# A nanobody against enterobactin synthase component D

The surface this nanobody covers on bacterial enterobactin synthase component D is made of helices and their neighboring loops, with aliphatic and aromatic side chains lying among polar and charged ones. Every structure and binding outcome described here comes from computation, not from experiment.

Target sequence: MQIDSPIPRNPDTREPLWPDGVVGSITHSGKWAVAVVASVSEIAAIGIDVEQIKRSINPGIARLVCTEDETAWLESLDSAQADLGLKAIFSAKESIYKCLFPRCRVPLTFQDATIALLPDWNGFHFQLHCLCPPLIIEQEARLEGVLRLSRQTILSGVFIKSMKSTG

Starting nanobody: QVQLVESGGGLVQAGGSLRLSCAASGSISGFRARGWYRQAPGKQRELVAAILRNGRLFYADSVKGRFTLSRDNAKNTVYLQMNSLKPEDTAVYYCNVWLRNEYWGQGTQVTVSS

Here is the predicted structure of the unmutated complex.
Amino acid sequence: MQIDSPIPRNPDTREPLWPDGVVGSITHSGKWAVAVVASVSEIAAIGIDVEQIKRSINPGIARLVCTEDETAWLESLDSAQADLGLKAIFSAKESIYKCLFPRCRVPLTFQDATIALLPDWNGFHFQLHCLCPPLIIEQEARLEGVLRLSRQTILSGVFIKSMKSTG
Amino acid sequence: QVQLVESGGGLVQAGGSLRLSCAASGSISGFRARGWYRQAPGKQRELVAAILRNGRLFYADSVKGRFTLSRDNAKNTVYLQMNSLKPEDTAVYYCNVWLRNEYWGQGTQVTVSS
Repeated sequence: MQIDSPIPRNPDTREPLWPDGVVGSITHSGKWAVAVVASVSEIAAIGIDVEQIKRSINPGIARLVCTEDETAWLESLDSAQADLGLKAIFSAKESIYKCLFPRCRVPLTFQDATIALLPDWNGFHFQLHCLCPPLIIEQEARLEGVLRLSRQTILSGVFIKSMKSTG
Repeated sequence: QVQLVESGGGLVQAGGSLRLSCAASGSISGFRARGWYRQAPGKQRELVAAILRNGRLFYADSVKGRFTLSRDNAKNTVYLQMNSLKPEDTAVYYCNVWLRNEYWGQGTQVTVSS
């Protein structure tokens, strides 16, 4: 997979300011920067995250990020896969947070979601343990996301499609 | 760049108290977690206490009830109040801020004599 540097319309200095009718998300890790944009008529909310596969992660972070179920799953994997799985779980949770936080008004933390990766690690499902965010209800959103693994990066995304608004 | 300045370590008798401080310079807006780790000789570095951006606190089981993490946002500083200290709390204590990357302090020695 090749990751290009998409052109955001309003580069993020602190928080992206998207034009009217546009939603988007920006993520950075090491030398990588990724941005996505979409029309609000098609996508109600979006969040993405990129992580470096070779970046060292402090073991204490796992205790902050993972629920009991996720910890048990990671412990079932060998050491290399467990490290990759932790990064995938973390990335997924960052995408969920970025997707939901602007609209949900309740700050989410890592323990507010449990991630289940698909067998091929090309996507994930998730459960939310907080009150159901209004955006999820209003758009009848599926609690799922996508993953893309390359040689150097993990890229995740969560998208909430807009309900058809026909007059 | 983020720089972390630790203070408050030292030598104390068992049962005593110390308060560690960690002031951050530079922007840490959007931090994921910040707090304290420790490393005793011959041991791996372990998480002691952390505060998440939403204010939720984490404590290692070995320090619950004895250590209290707090912060002063105006000073961009976190504090670790360590009470009822035991010899097994002897370690180098490191301040940590987790933004996109992790930032670490130089470490401050805490020694608890029996």

Residues are numbered sequentially along each chain, without an antibody numbering scheme. In the starting model, the binder's CDR1 places R32 against target F90 and E94, while CDR2 lies along target R63, L64, P107 and T109. W98 in CDR3 packs against target I61, V65, F90 and F110, and binder Y37, E102 and W104 gather around target N58. Each design makes one substitution in the best design so far and is compared with it.

## The tip of CDR2

Against the target, the R53->A variant is predicted to perform on par with the starting design. This CDR2 arginine only grazes target Y97, and alanine only grazes target P107 and T109. The binder also shifts: its R32, A33 and L52 gain contacts with target Y97, L64 and Q111, respectively, while its R32, Y37 and L47 lose their links to target F90, N58 and L64. These exchanges may roughly cancel, and the starting design is kept.

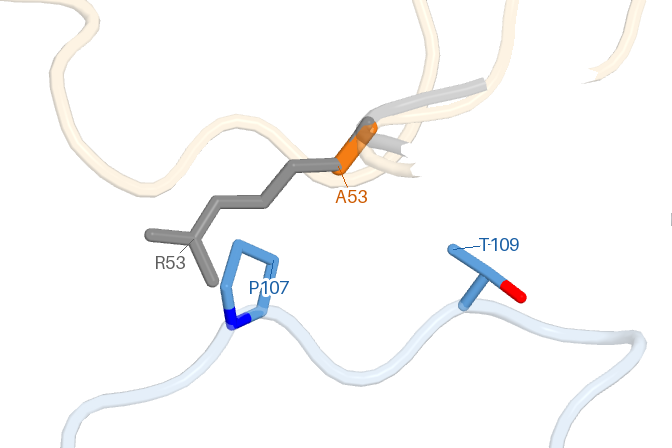
R53->A near target P107 and T109, with the old side chain in gray, the new one in orange and target residues in blue. Dashes in these pictures mark polar contacts in a single prediction; the text counts only contacts that most of the models share.

Next door, N54->F has a favorable effect on predicted binding. Asparagine rests on target P107 and T109, whereas phenylalanine packs against target Y97, F101, P107 and L108. A large nonpolar ring probably suits this aromatic and aliphatic patch better than a small amide. Binder R56 also gains a hydrogen bond to target T109, and binder E102 gains one to the backbone of target N58. F54 is carried forward.

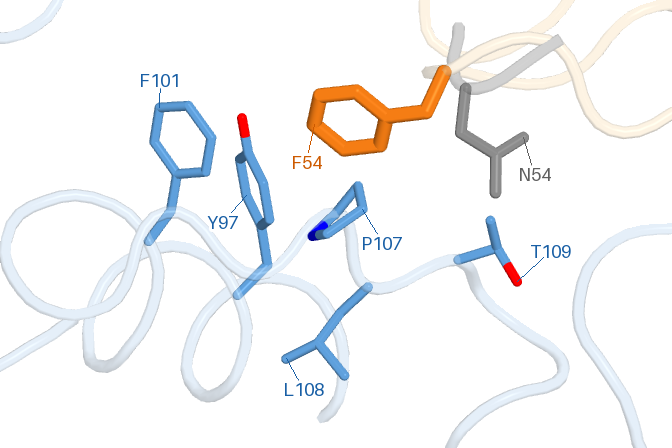
N54->F with target Y97, F101, P107, L108 and T109.

## The base of CDR3 and the turn of CDR2

N96->V, at the base of CDR3, is a large loss for predicted binding. The asparagine makes only slight contact with target N58, and with valine the complex cannot be modelled reliably. So slight a contact does not explain the result, although the amide might support the binder's own loop. N96 stays.

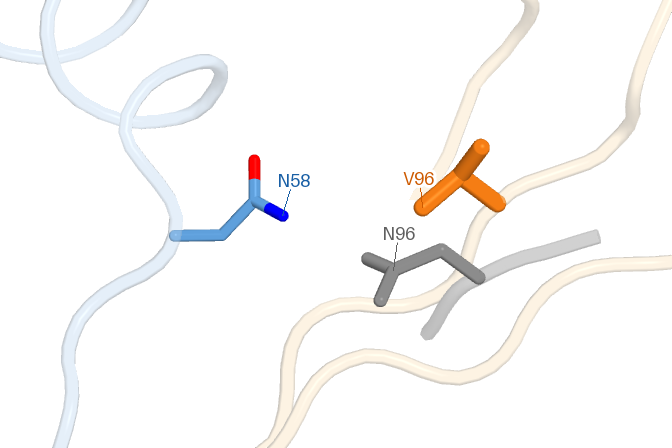
N96->V beside target N58.

All told, the R53->L variant is expected to bind the target far more weakly. In the best design so far, which now carries F54, binder R53 forms a salt bridge with target E94 and packs on target Y97. Leucine cannot pair with a carboxylate, and the variant finds no dependable placement. Alanine was tolerated before this salt bridge appeared, so the arginine's value seems to depend on its surroundings. It is retained.

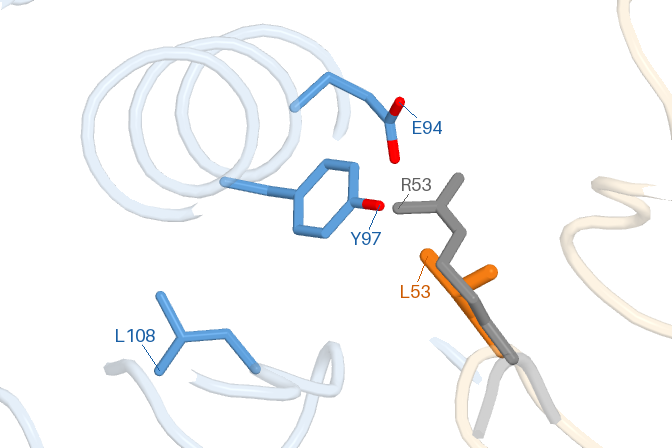
R53->L with target E94, Y97 and L108.

Engineered into the best design so far, L52->F greatly loosens predicted binding. This CDR2 leucine packs against target L64, but the phenylalanine variant yields no trustworthy model of the complex. A rigid ring may be too bulky for the space, and the substitution is dropped.

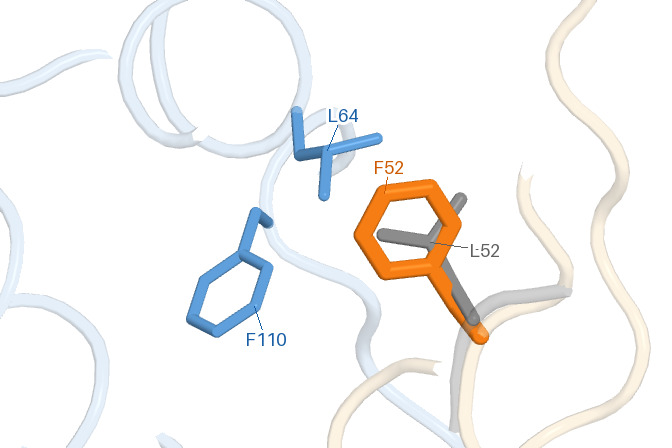
L52->F near target L64 and F110.

At the same position, the L52->E variant is predicted to outperform the best design so far. Glutamate keeps the contact with target L64, adds packing on target T109 and F110, and accepts a hydrogen bond from the F110 backbone. Binder R56 meanwhile trades its hydrogen bond to target T109 for packing on target Q111. A flexible chain with a polar tip can plausibly fit where a ring cannot, and reach a partner that leucine cannot use. E52 is carried forward.

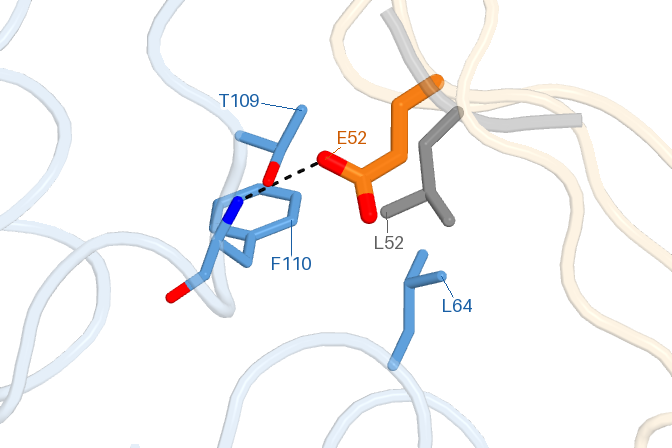
L52->E with target L64, T109 and F110.

## Around target L64 and N58

A50->M, in CDR2, is unfavorable for computed binding. Both alanine and methionine merely brush target L64, so the longer side chain adds little of its own. Elsewhere, binder W98 gains contact with target L64, and binder N101 loses its hydrogen bond to target R55. The extra bulk may disturb neighboring residues, and alanine is kept.

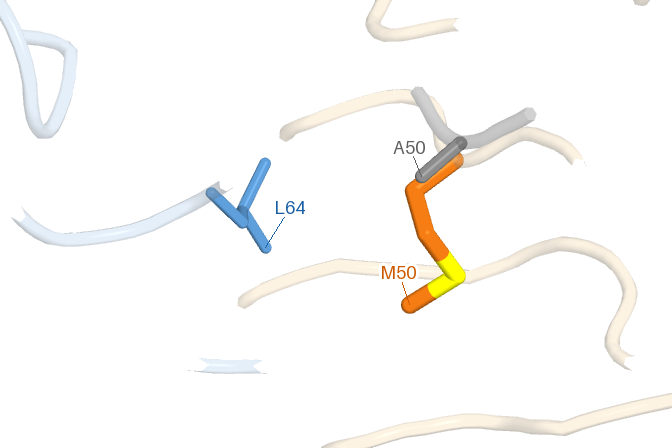
A50->M beside target L64.

F58->K, also in CDR2, is a severe loss for predicted binding. The binder's phenylalanine packs on target R63, and with lysine no convincing arrangement of the two proteins emerges. An aromatic face is a good partner for arginine, whereas lysine removes that face and probably brings like charges together. F58 stays.

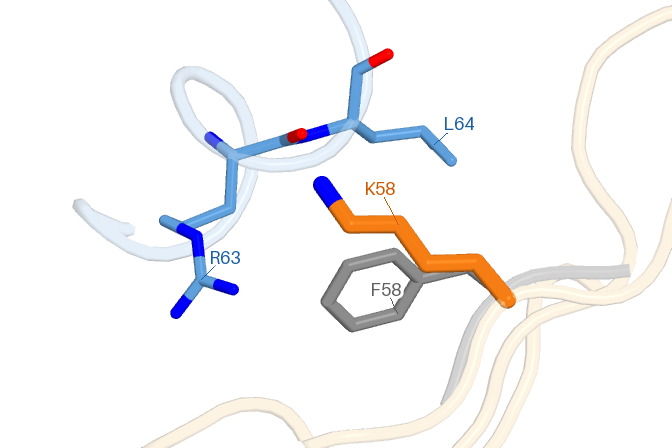
F58->K with target R63 and L64.

Overall, the E102->L variant is computed to bind much more weakly. This CDR3 glutamate hydrogen-bonds to the backbone of target N58 and packs against target N58 and I61. The leucine variant cannot be placed with confidence. Leucine could supply packing but no side-chain hydrogen bond, which suggests that the polar attachment matters. E102 is retained.

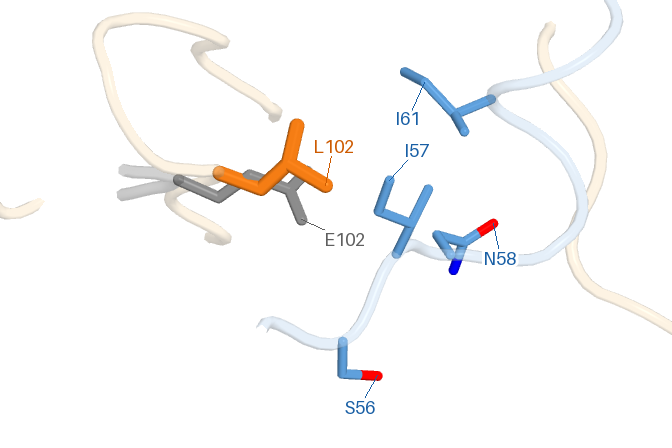
E102->L with target S56, I57, N58 and I61.

## CDR1 and the patch at target F90

Introduced into the best design so far, A33->N sharply weakens predicted binding. This CDR1 alanine has only a glancing contact with target L64, and asparagine leaves the model without a reliable binding mode. The contacts offer little explanation, though a larger, polar group may fit poorly beside a nonpolar surface. A33 stays.

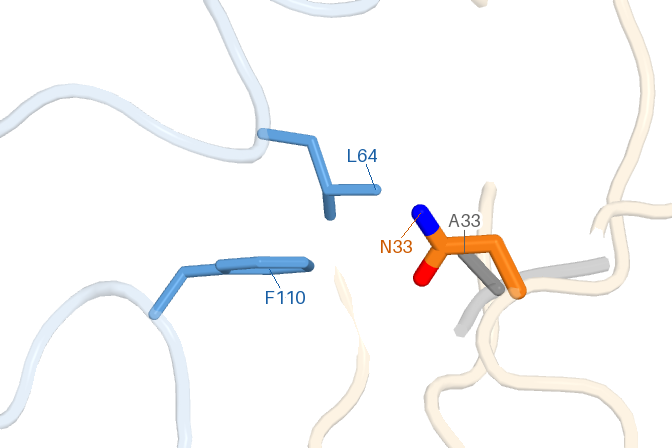
A33->N near target L64 and F110.

The R32->Y variant is expected to perform better against the target than the best design so far. At this stage the CDR1 arginine forms salt bridges with target D49, E51 and E94. Tyrosine gives these up and packs against target F90 and F110, while binder E52 loses its packing and hydrogen bond with target F110. Salt bridges carry a cost in stripping water from charged groups, so covering the aromatic patch may be the better bargain. Y32 is carried forward.

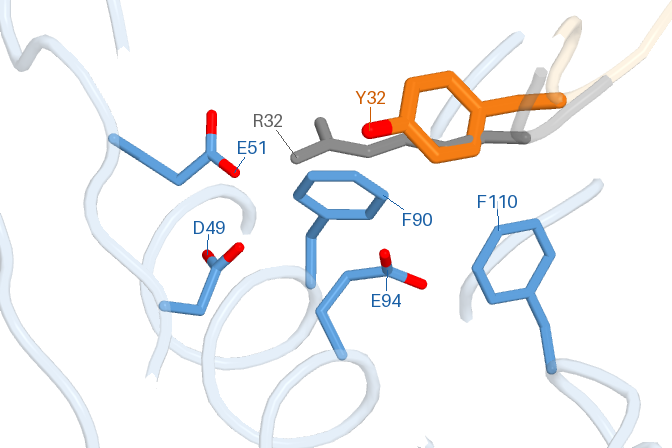
R32->Y with target D49, E51, F90, E94 and F110.

## The edges of the interface

The effect of R56->I on modelled binding is unfavorable. This CDR2 arginine lies along target T109 and Q111, but isoleucine reaches only T109. Binder F54 gains contact with target T109, evidently without making up the difference. A long side chain with a polar end seems better suited to this polar edge than a short, branched hydrocarbon. R56 is kept.

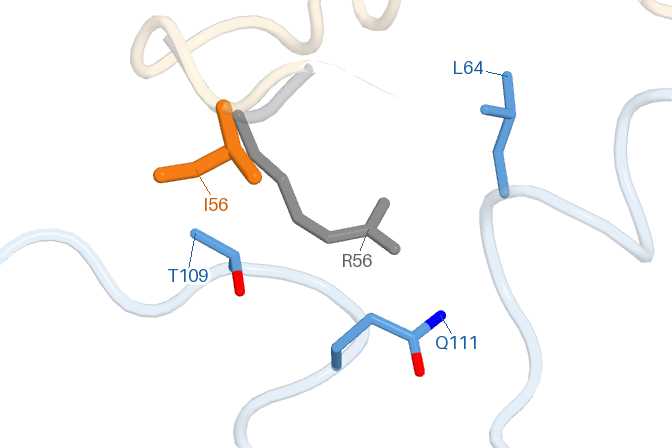
R56->I with target L64, T109 and Q111.

R100->G, in CDR3, is a gain for predicted binding. The arginine's hydrogen bond to the backbone of target H28 disappears, while the bond from the binder's own backbone to target R55 survives. No new contact explains the gain. Glycine may ease the loop's conformation or remove a positive charge from the vicinity of target R55. G100 is carried forward.

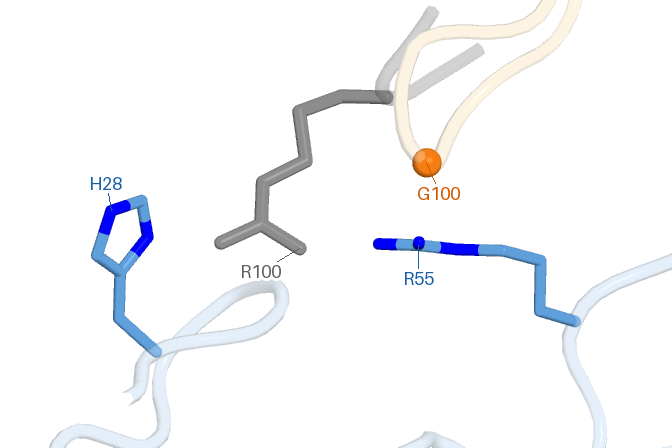
R100->G with target H28 and R55.

## The aromatic patches and their polar neighbors

On balance, the F58->Q variant is predicted to bind more weakly. The binder's ring packs on target R63 and L64, while glutamine packs only on L64 and hydrogen-bonds to its backbone. Binder L47 and the backbone of binder Y59 pick up contacts with target R63, and binder E52 regains target F110, but binder A50 loses target L64. Together with the lysine result, this suggests that the ring's broad face is worth more than the new polar contacts. F58 remains.

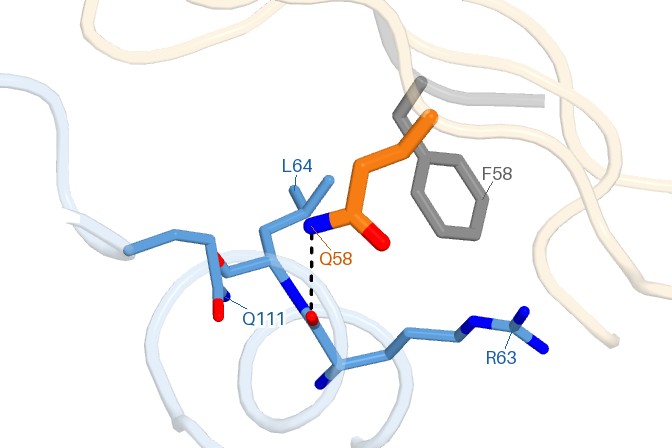
F58->Q with target R63, L64 and Q111.

Built into the best design so far, Y32->N loosens computed binding. In CDR1, tyrosine now packs against target F90, E94 and F110, of which asparagine reaches only F90. Binder Y37 gains contact with target G60, and binder E52 with target F110, but the smaller side chain apparently leaves too much of the patch uncovered. Y32 is kept.

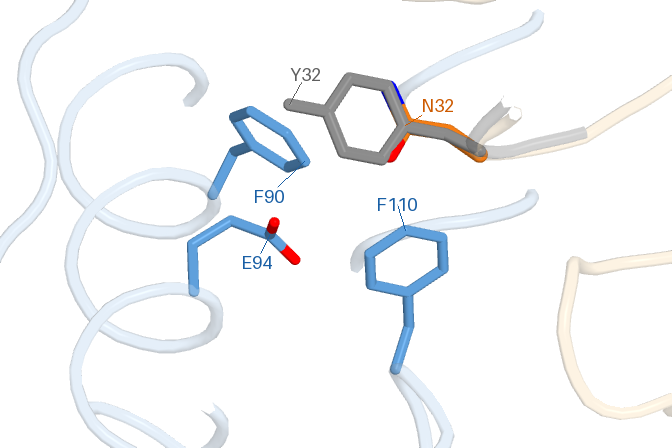
Y32->N with target F90, E94 and F110.

The F54->N variant, which restores the original CDR2 residue, is predicted to perform worse than the best design so far. Packing on target Y97, P107 and L108 gives way to packing on target P107 and T109, although binder R53 gains contact with target Y97. The ring is thus preferred in two different backgrounds, supporting the inference that this patch rewards nonpolar coverage. F54 stays.

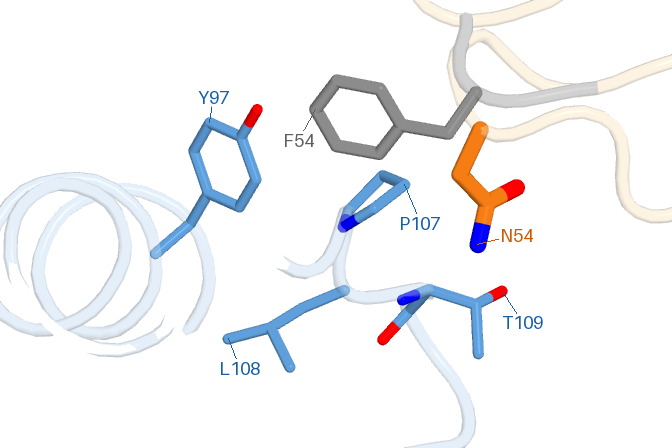
F54->N with target Y97, P107, L108 and T109.

R53->Q is strongly unfavorable for predicted binding. The CDR2 arginine forms a salt bridge with target E94, whereas glutamine makes only faint contact with target Y97. Neither nonpolar leucine nor polar glutamine replaces arginine once that bridge is present, which points to its charge and reach as the useful features. R53 is retained.

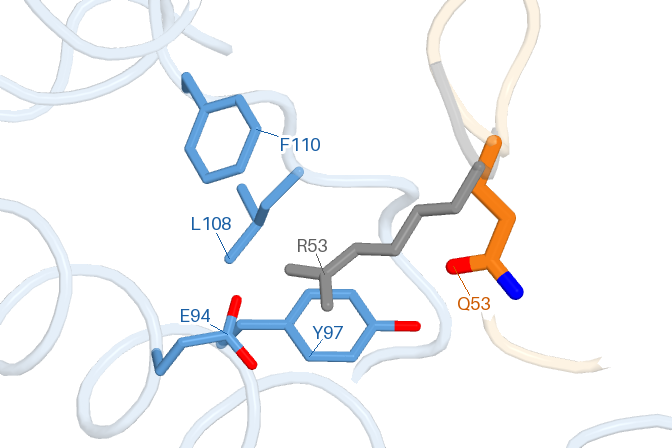
R53->Q with target E94, Y97, L108 and F110.

## What this target asks of a binder

The best design overall carries R32->Y/L52->E/N54->F/R100->G. It is predicted to bind far better than the starting nanobody, and its interface is modelled with confidence.

Final nanobody: QVQLVESGGGLVQAGGSLRLSCAASGSISGFYARGWYRQAPGKQRELVAAIERFGRLFYADSVKGRFTLSRDNAKNTVYLQMNSLKPEDTAVYYCNVWLGNEYWGQGTQVTVSS

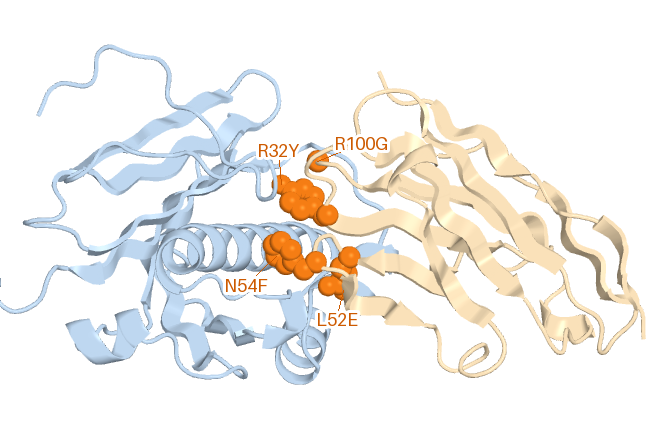
The whole final complex, with the target in pale blue, the binder in pale orange and side chains that differ from the start as orange spheres.

The predictions favor aromatic side chains at three binder positions: Y32 against target F90 and F110, F54 against target Y97, P107 and L108, and F58 against target R63 and L64. Binder W98 also packs against target I61, V65, F90 and F110, although no substitution tests it.

Around these rings, the models favor specific polar partners. Binder R53 pairs with target E94, binder R56 reaches target Q111, and binder E102 hydrogen-bonds to target N58, alongside the untested framework residues Y37 and W104. Glutamate is preferred at binder position 52, though its hydrogen bond to target F110 does not persist in the final model. Glycine is preferred at binder position 100, where the backbone supplies the bond to target R55.

The predictions argue against enlarging binder A33 or A50, placing a ring at position 52, or exchanging N96 for valine. They also disfavor small amides at binder positions 32 and 54, lysine or glutamine at 58, aliphatic replacements for R56 or E102, and loss of the charge at 53 once it pairs with target E94.